Target, the Xcc1710-like domain-containing protein: MSLQLQTDSGQKLFTGHGEGYVSVNTHRYRQPIVVMAAEVRTDWPATDFAALTSAHFEYFLALQPEVLLLGTGARQQFAHPELYRELIKARIGIEFMDTPAACRTYNILVAEDRKVVAAVLI

Starting nanobody, numbered sequentially along the chain: QVQLVESGGGLVQSGDSLRLSCTASGRNYIFLAMGWYRQAPGKRRELVADIILYDELIYADSVKGRFTISRDNTKDTVYLQMNSLKPEDTAVYYCNAFVLGPYGQYWGKGTQVTVSS

The two are predicted to dock like this:
């Protein structure tokens, strides 16, 4: 039996979610986070979906993902494309989904070796 | 899936004009951007012109004032009018479309433009 599955590879993966939190590997987070294979970031200044600005989307330009998954909280919500115009110019794919779905989709895409960033609101 | 078909390339002389066109076909997609890139032998593919959200036009500095990008919103077709062509414009020109979703970027097969002196 292999004991070196996804959690032992050093990759950051979502391992749970619930009311007011998400879990990555062995850590529980009760705030918005940005997750990619190498790290979890807590310095994304977003608070909730209604307060998102173009600057919140421009945060991801430095990360240069192929795709950004934006977990919008308990239910799926969509931002106006004007807010992420700079991501469009950079040809960064973006998908909006509820946060549980973003967690599951991120894990699938990381397993496929895609350069994915998940930004999740709680 | 989106398929992009370019046309209008060819061999011309310095100072001539050409008009490239590219038509997108496939399932219903929301096109966030459509544009043109080019690649000369031994060089990286570079942006030539782009249309963002139907209202913002972007040009490479080397083509400003000579090239004009336009889009027919009813046909999902993008055009590149290339005036005052120079030998330095010689390249394969690629259509690019960017659609809403995680697999957002699509490329055409390219059309050769050759400008002789």
């Amino acid at each position: 039996m292999s004991l070196q599955l996804q959690t032992d590879s050093g990759q950051k993966l979502f391992t749970g979610h619930g009311e007011g939190y998400v879990s990555v590997n062995t850590h529980r987070y009760r705030q918005p986070i940005v997750v990619m294979a190498a790290e979890v970031r807590t310095d994304w200044p977003a608070t909730d979906f209604a307060a998102l600005t173009s600057a919140h989307f421009e945060y991801f330009l430095a990360l240069q993902p192929e795709v950004l998954l934006l977990g919008t909280g308990a239910r799926q919500q969509f931002a106006h494309p004007e807010l992420y115009r700079e991501l469009i110019k950079a040809r960064i794919g973006i998908e909006f989904m509820d946060t549980p779905a973003a967690c599951r989709t991120y894990n699938i895409l990381v397993a496929e070796d895609r350069k994915v960033v998940a930004a999740v609101l709680i | 899936q989106v398929q992009l078909v370019e046309s209008g390339g060819g061999l011309v002389q310095s100072g001539d004009s050409l008009r490239l066109s590219c038509t997108a076909s496939g399932r219903n997609y929301i096109f966030l951007a459509m544009g043109w890139y080019r690649q000369a032998p031994g060089k990286r593919r570079e942006l030539v012109a782009d249309i963002i959200l139907y209202d913002e036009l972007i040009y490479a500095d080397s083509v400003k004032g000579r090239f004009t990008i336009s889009r027919d919103n009813t046909k999902d077709t993008v055009y590149l009018q290339m005036n005052s062509l120079k030998p330095e414009d010689t390249a394969v020109y690629y259509c690019n479309a960017f659609v809403l979703g995680p697999y957002g970027q699509y490329w055409g097969k390219g059309t050769q433009v050759t400008v002789s002196s």

All structures here are models, and every effect on binding is a computed judgment of a predicted interface rather than a measurement.

## Candidate 1: Q105Y

Q105Y, in CDR3, was expected to hurt binding. Glutamine had rested against the target's R91, whereas tyrosine only grazed it. Along the same loop, the binder's Y103 lost its hydrogen bond to target R114, and new packing by binder L100 apparently did not compensate.

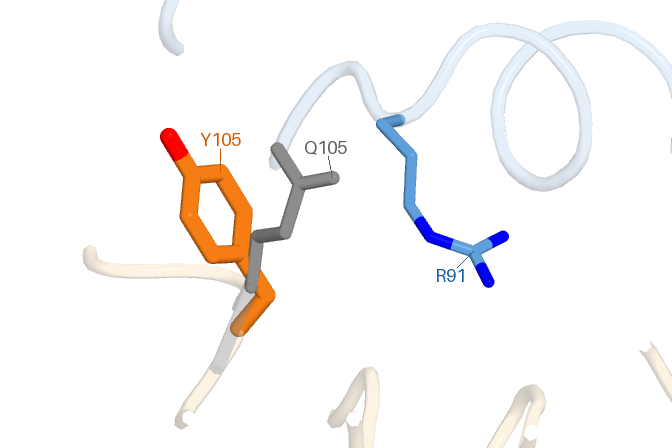
Q105Y beside R91, with the old side chain in gray, the new one in orange and target residues in blue. The close-ups each come from a single predicted structure, whose polar contacts are dashed; the text goes by what most predictions agree on, which may be fewer bonds.

## Candidate 2: L53V

With L53V in CDR2, computed binding stayed about level. Leucine had covered the target's P81, E82, R85 and I88, while the shorter valine reached only P81. New packing elsewhere, including binder L32 against target Y84, may have offset the loss. The starting sequence remained the working design.

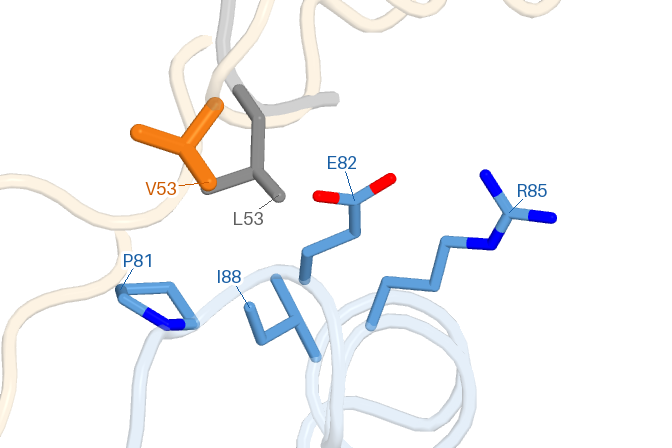
L53V with target P81, E82, R85 and I88.

## Candidate 3: D55N

The predicted effect of D55N, also in CDR2, was neutral. Aspartate had formed a salt bridge with the target's R85 but lay near the like-charged E82. Uncharged asparagine hydrogen-bonded to R85 instead, so the lost attraction and the relieved repulsion may have cancelled. The edit was not kept.

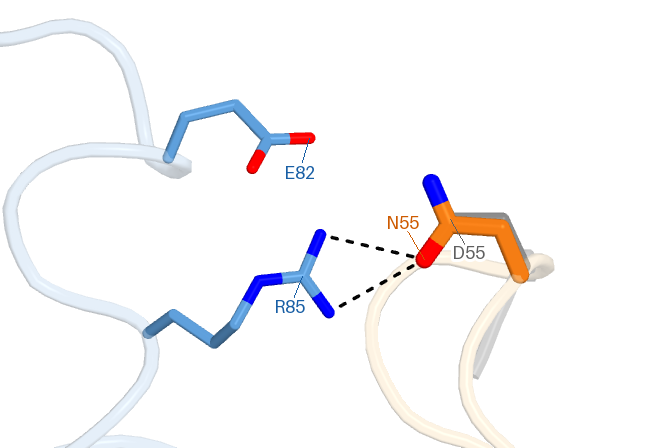
D55N with target E82 and R85.

## Candidate 4: E56Q+Y103D

E56Q+Y103D came out far behind in the prediction, with no reliable placement on the target. In CDR2, E56 had formed salt bridges with the target's R85 and K89, which neutral glutamine cannot do. In CDR3, Y103 had lain against target R114 and hydrogen-bonded to it. Either edit, or both, could have caused the drop.

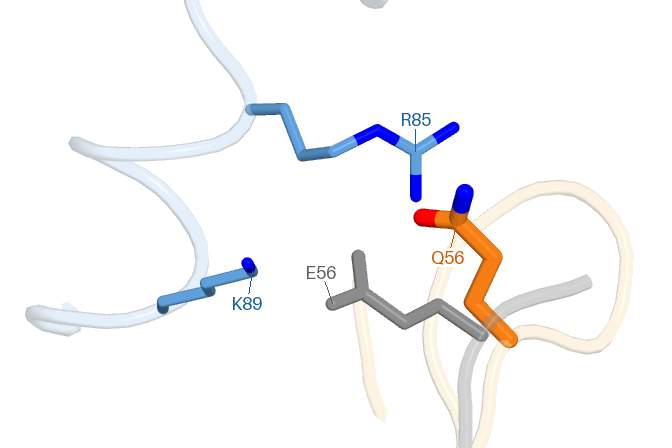
E56Q near target R85 and K89, with the variant laid onto the earlier design's pose.

## Candidate 5: L53F

Computed binding went down with L53F. Phenylalanine touched the same target residues as leucine: P81, E82, R85 and I88. The binder's neighboring I52 shifted its packing from I88 to R85, and its P102 left target V67. The ring may have nudged the interface, though these contacts do not clearly explain the loss.

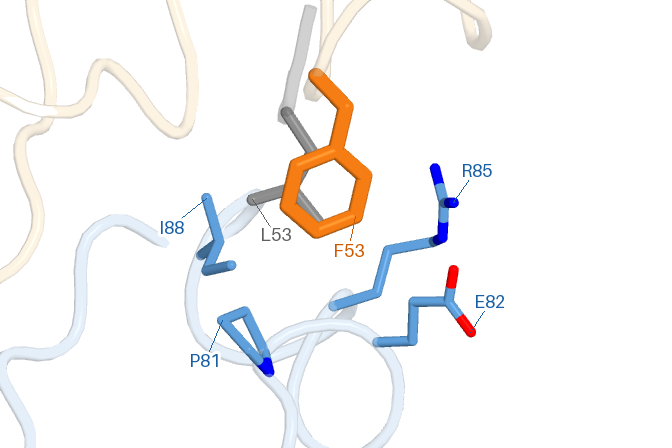
L53F with target P81, E82, R85 and I88.

## Candidate 6: I52R

I52R, in CDR2, was expected to be a much weaker binder, and the model could not settle on a pose. Isoleucine had packed against I88 and K89 on a target helix. Arginine probably suited this spot poorly because it replaced a compact hydrophobic group with a long, positive one near the target's R85, K89 and R91.

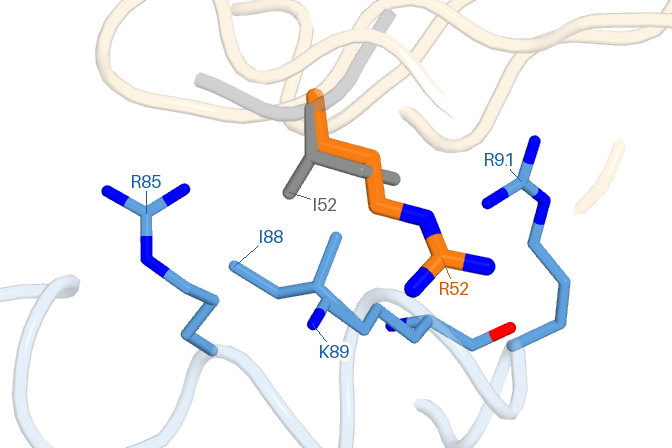
I52R near target R85, I88, K89 and R91, with the variant laid onto the earlier design's pose.

## Candidate 7: I52L

I52L had a negative predicted effect. Leucine still met the target's I88 and K89, but the binder's adjacent L53 came away from R85 and I88, while its Y54 picked up target H80. Leucine and isoleucine differ only in branching, which suggests that shape matters here as well as hydrophobicity.

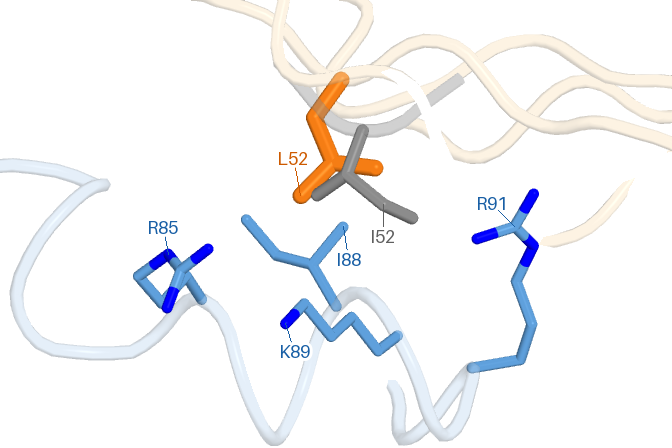
I52L with target R85, I88, K89 and R91.

## Candidate 8: E56R

Computed binding fell sharply with E56R, and no dependable pose emerged. The edit put a positive charge where glutamate had paired with the target's R85 and K89, probably turning attraction into repulsion. Made alone, it gave clearer evidence than E56Q+Y103D that this position matters.

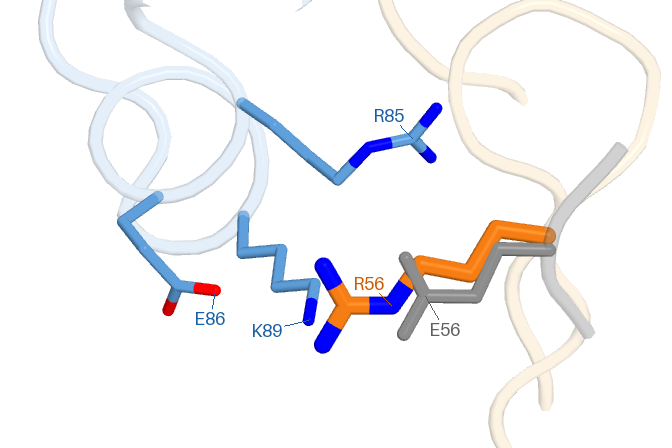
E56R near target R85, E86 and K89, with the variant laid onto the earlier design's pose.

## Candidate 9: L53Y

L53Y came out roughly even in the prediction and was not adopted. Tyrosine kept the target's P81 and reached H80, giving up E82, R85 and I88, while binder L100 gained target F78 and F96. Since valine and tyrosine were tolerated but phenylalanine was not, size alone could not explain this position.

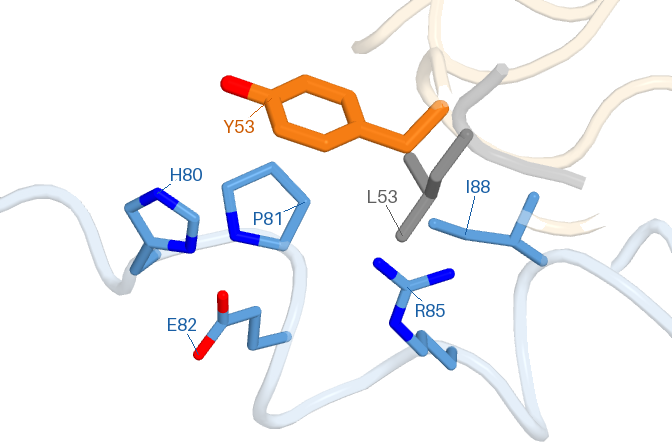
L53Y with target H80, P81, E82, R85 and I88.

## Candidate 10: Y54D

Y54D, in CDR2, was expected to help binding. Neither side chain touched the target consistently, so contacts do not account for the gain. Possibly the added negative charge complemented the target's basic helix from a distance, or aspartate favored a useful loop shape. Y54D entered the working design.

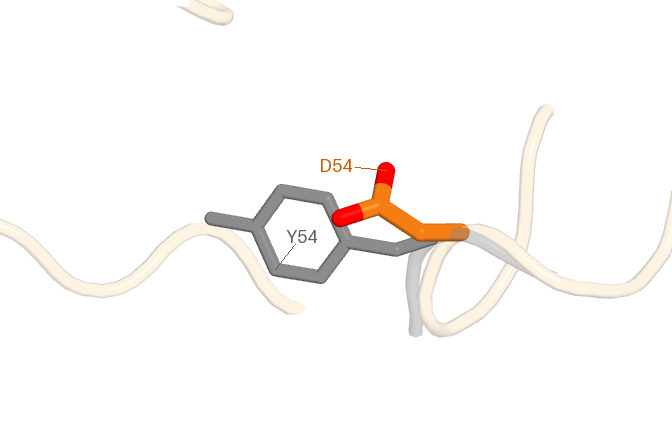
Y54D, with no target residue close enough to be drawn.

## Candidate 11: L32M+D55F

The predicted effect of L32M+D55F was strongly negative. In CDR1, methionine preserved leucine's packing against the target's P81 and I88. In CDR2, phenylalanine gave up the salt bridge to target R85 and found no lasting partner. Unlike the tolerated asparagine, it could not hydrogen-bond to R85 either. That is a plausible cause, but neither edit was tested alone.

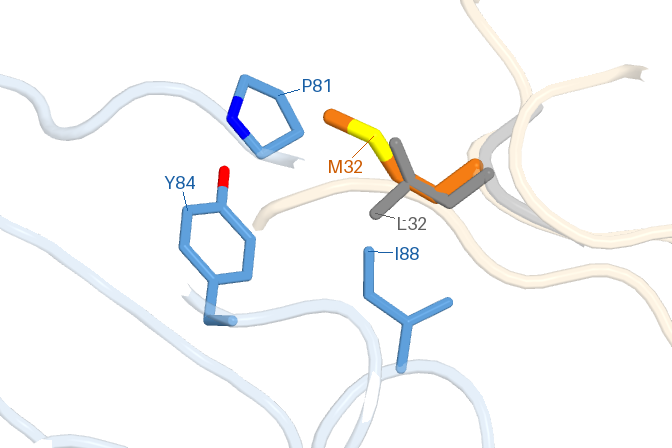
L32M with target P81, Y84 and I88.

## Candidate 12: G104P

Computed binding went up with G104P in CDR3. Glycine had made no consistent contact, whereas proline settled against V67 and G93 on the target's strands. Binder L100 also gained target F78, although binder Q105 left R91. Proline restricts the backbone, so it may have steadied the loop while adding a compact nonpolar surface. It joined Y54D in the working design.

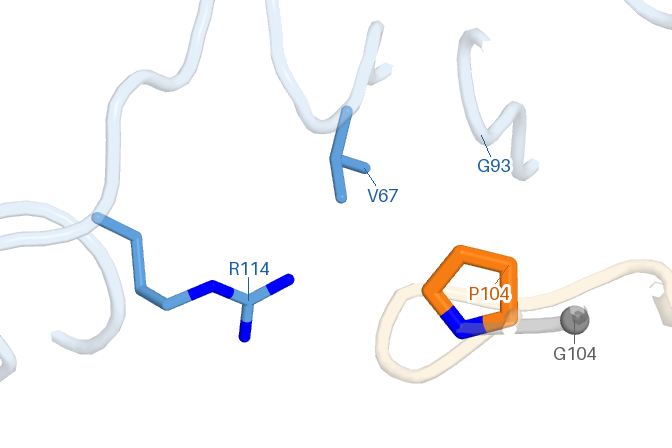
G104P with target V67, G93 and R114.

## Candidate 13: L100G

L100G, in CDR3, was expected to be a weaker binder. Leucine had filled a hydrophobic patch formed by the target's F78, I94 and F96, but glycine merely brushed I94. The binder's Y103 also lost a hydrogen bond to target E112. Removing the side chain probably cost both nonpolar burial and loop stability.

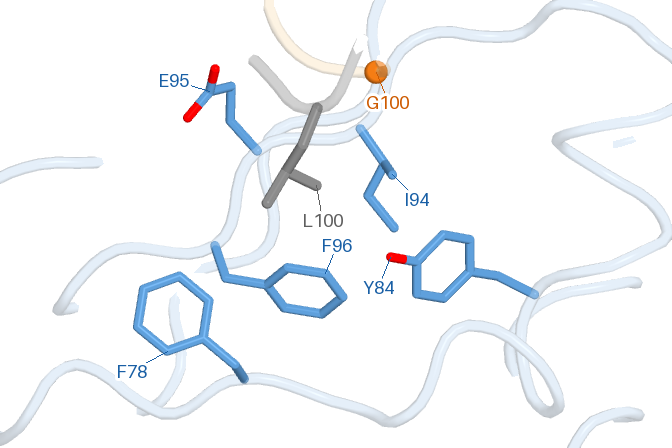
L100G with target F78, Y84, I94, E95 and F96.

## Candidate 14: P104Q

P104Q fell behind the working design in the prediction. Glutamine hydrogen-bonded to the backbone of target I94 but gave up proline's packing on V67 and G93. The new polar contact apparently could not replace a snug, rigid ring.

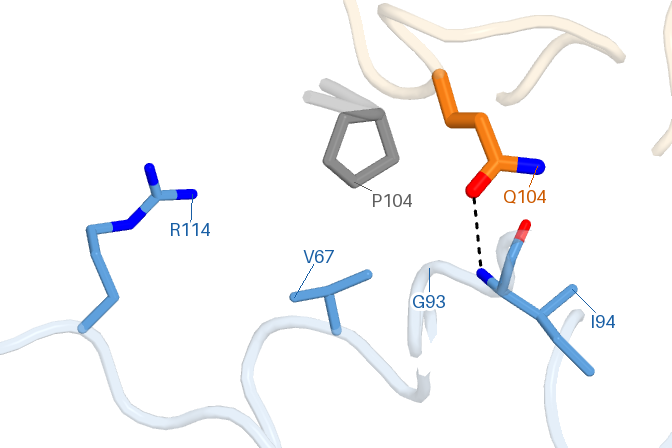
P104Q with target V67, G93, I94 and R114.

## Candidate 15: P104W

P104W was expected to hurt binding badly. Tryptophan still touched the target's V67 and G93, but binder L100 lost target F78 and binder L32 lost target Y84. Touching the same residues was thus not enough. Together with glycine and glutamine, this suggested that proline's value lay in its compact shape and backbone constraint.

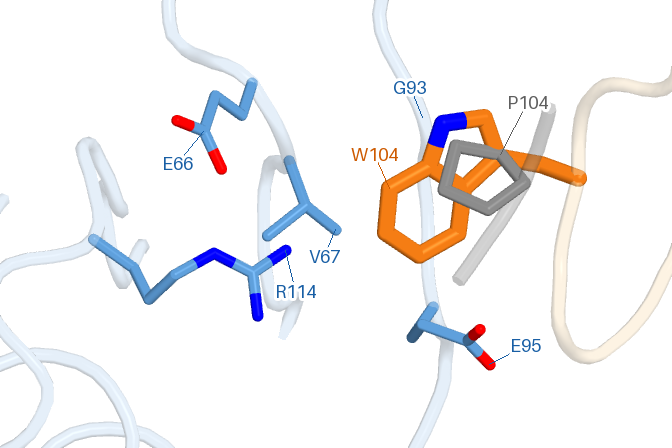
P104W with target E66, V67, G93, E95 and R114.

## Candidate 16: Y103V

Y103V lowered computed binding. In the working design, tyrosine lay against the target's L109 and R114 and hydrogen-bonded to E112. Valine kept none of these contacts, probably because it lacks both the ring's reach and the hydroxyl.

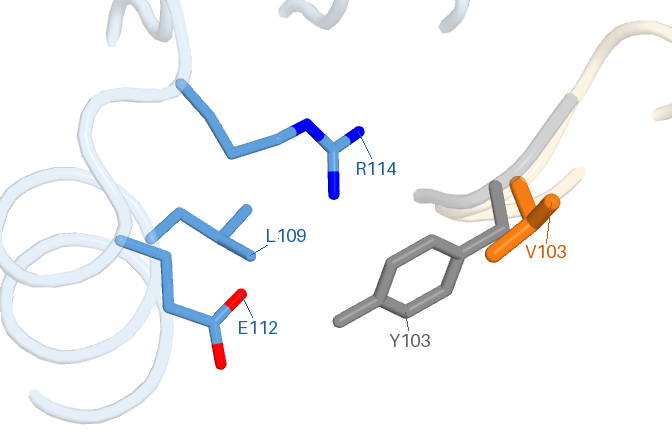
Y103V with target L109, E112 and R114.

## Candidate 17: F98L+P102I

F98L+P102I, both in CDR3, came out ahead in the prediction. Leucine retained phenylalanine's packing on the target's I88, R91 and I92, losing G93. Isoleucine kept proline's contact with target E95 and its backbone hydrogen bond to R114, and extended to T105 and L109 on a target helix. That added burial could explain the gain, but the edits were not separated. Both passed into the working design.

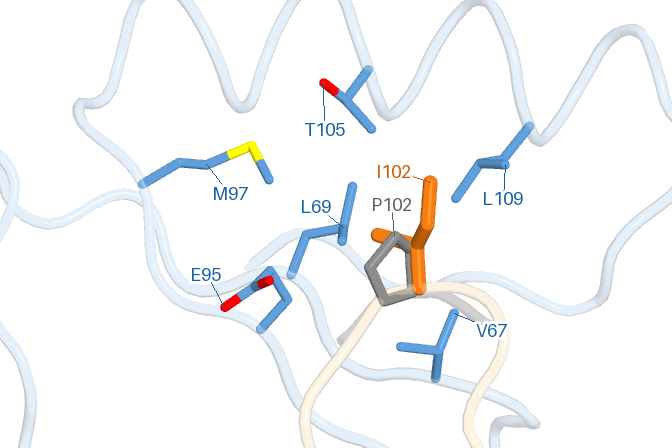
P102I with target V67, L69, E95, M97, T105 and L109.

## Candidate 18: N96D

N96D, in CDR3, left computed binding essentially unchanged. A hydrogen bond to the target's R91 became a salt bridge, while binder Q105 lost its packing there. R91 was already paired with the binder's D50, so another acid may have added little. The working design kept asparagine.

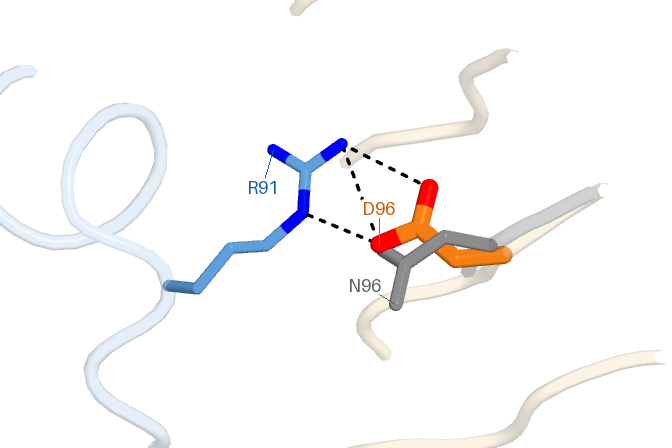
N96D beside target R91.

## The resulting design

The best design carried Y54D+F98L+P102I+G104P. It had a confidently modelled interface and was predicted to bind far better than the starting nanobody.

Final sequence: QVQLVESGGGLVQSGDSLRLSCTASGRNYIFLAMGWYRQAPGKRRELVADIILDDELIYADSVKGRFTISRDNTKDTVYLQMNSLKPEDTAVYYCNALVLGIYPQYWGKGTQVTVSS

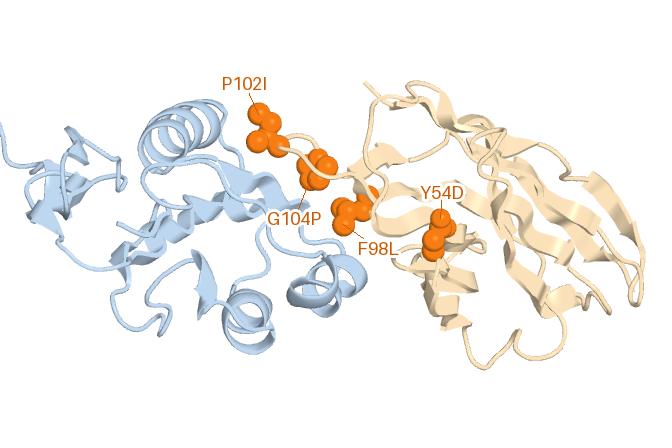
The whole final complex, with the target in pale blue, the binder in pale orange and side chains that differ from the start as orange spheres.

Against this target, the predictions favor acidic and polar side chains facing its R85, K89 and R91. On the binder, these are E56, D50, aspartate or asparagine at 55 and 96, and Q105, with D54 favored despite making no steady contact. Around the target's I88 and K89, they favor aliphatic packing from binder L32, I52, L53, I58 and L98, with position 52 sensitive to shape and 53 more forgiving.

In CDR3, the favored arrangement sets L100 against target I94 and F96, with the binder's G101 hydrogen-bonded backbone to backbone with I94. Binder I102 reaches target T105 and L109, Y103 engages target E112 and R114, and a compact proline at 104 sits by target G93. The predictions argue against arginine at binder positions 52 and 56, phenylalanine at 53, tyrosine at 105, trimming L100 or Y103, and a flexible or bulky replacement for P104.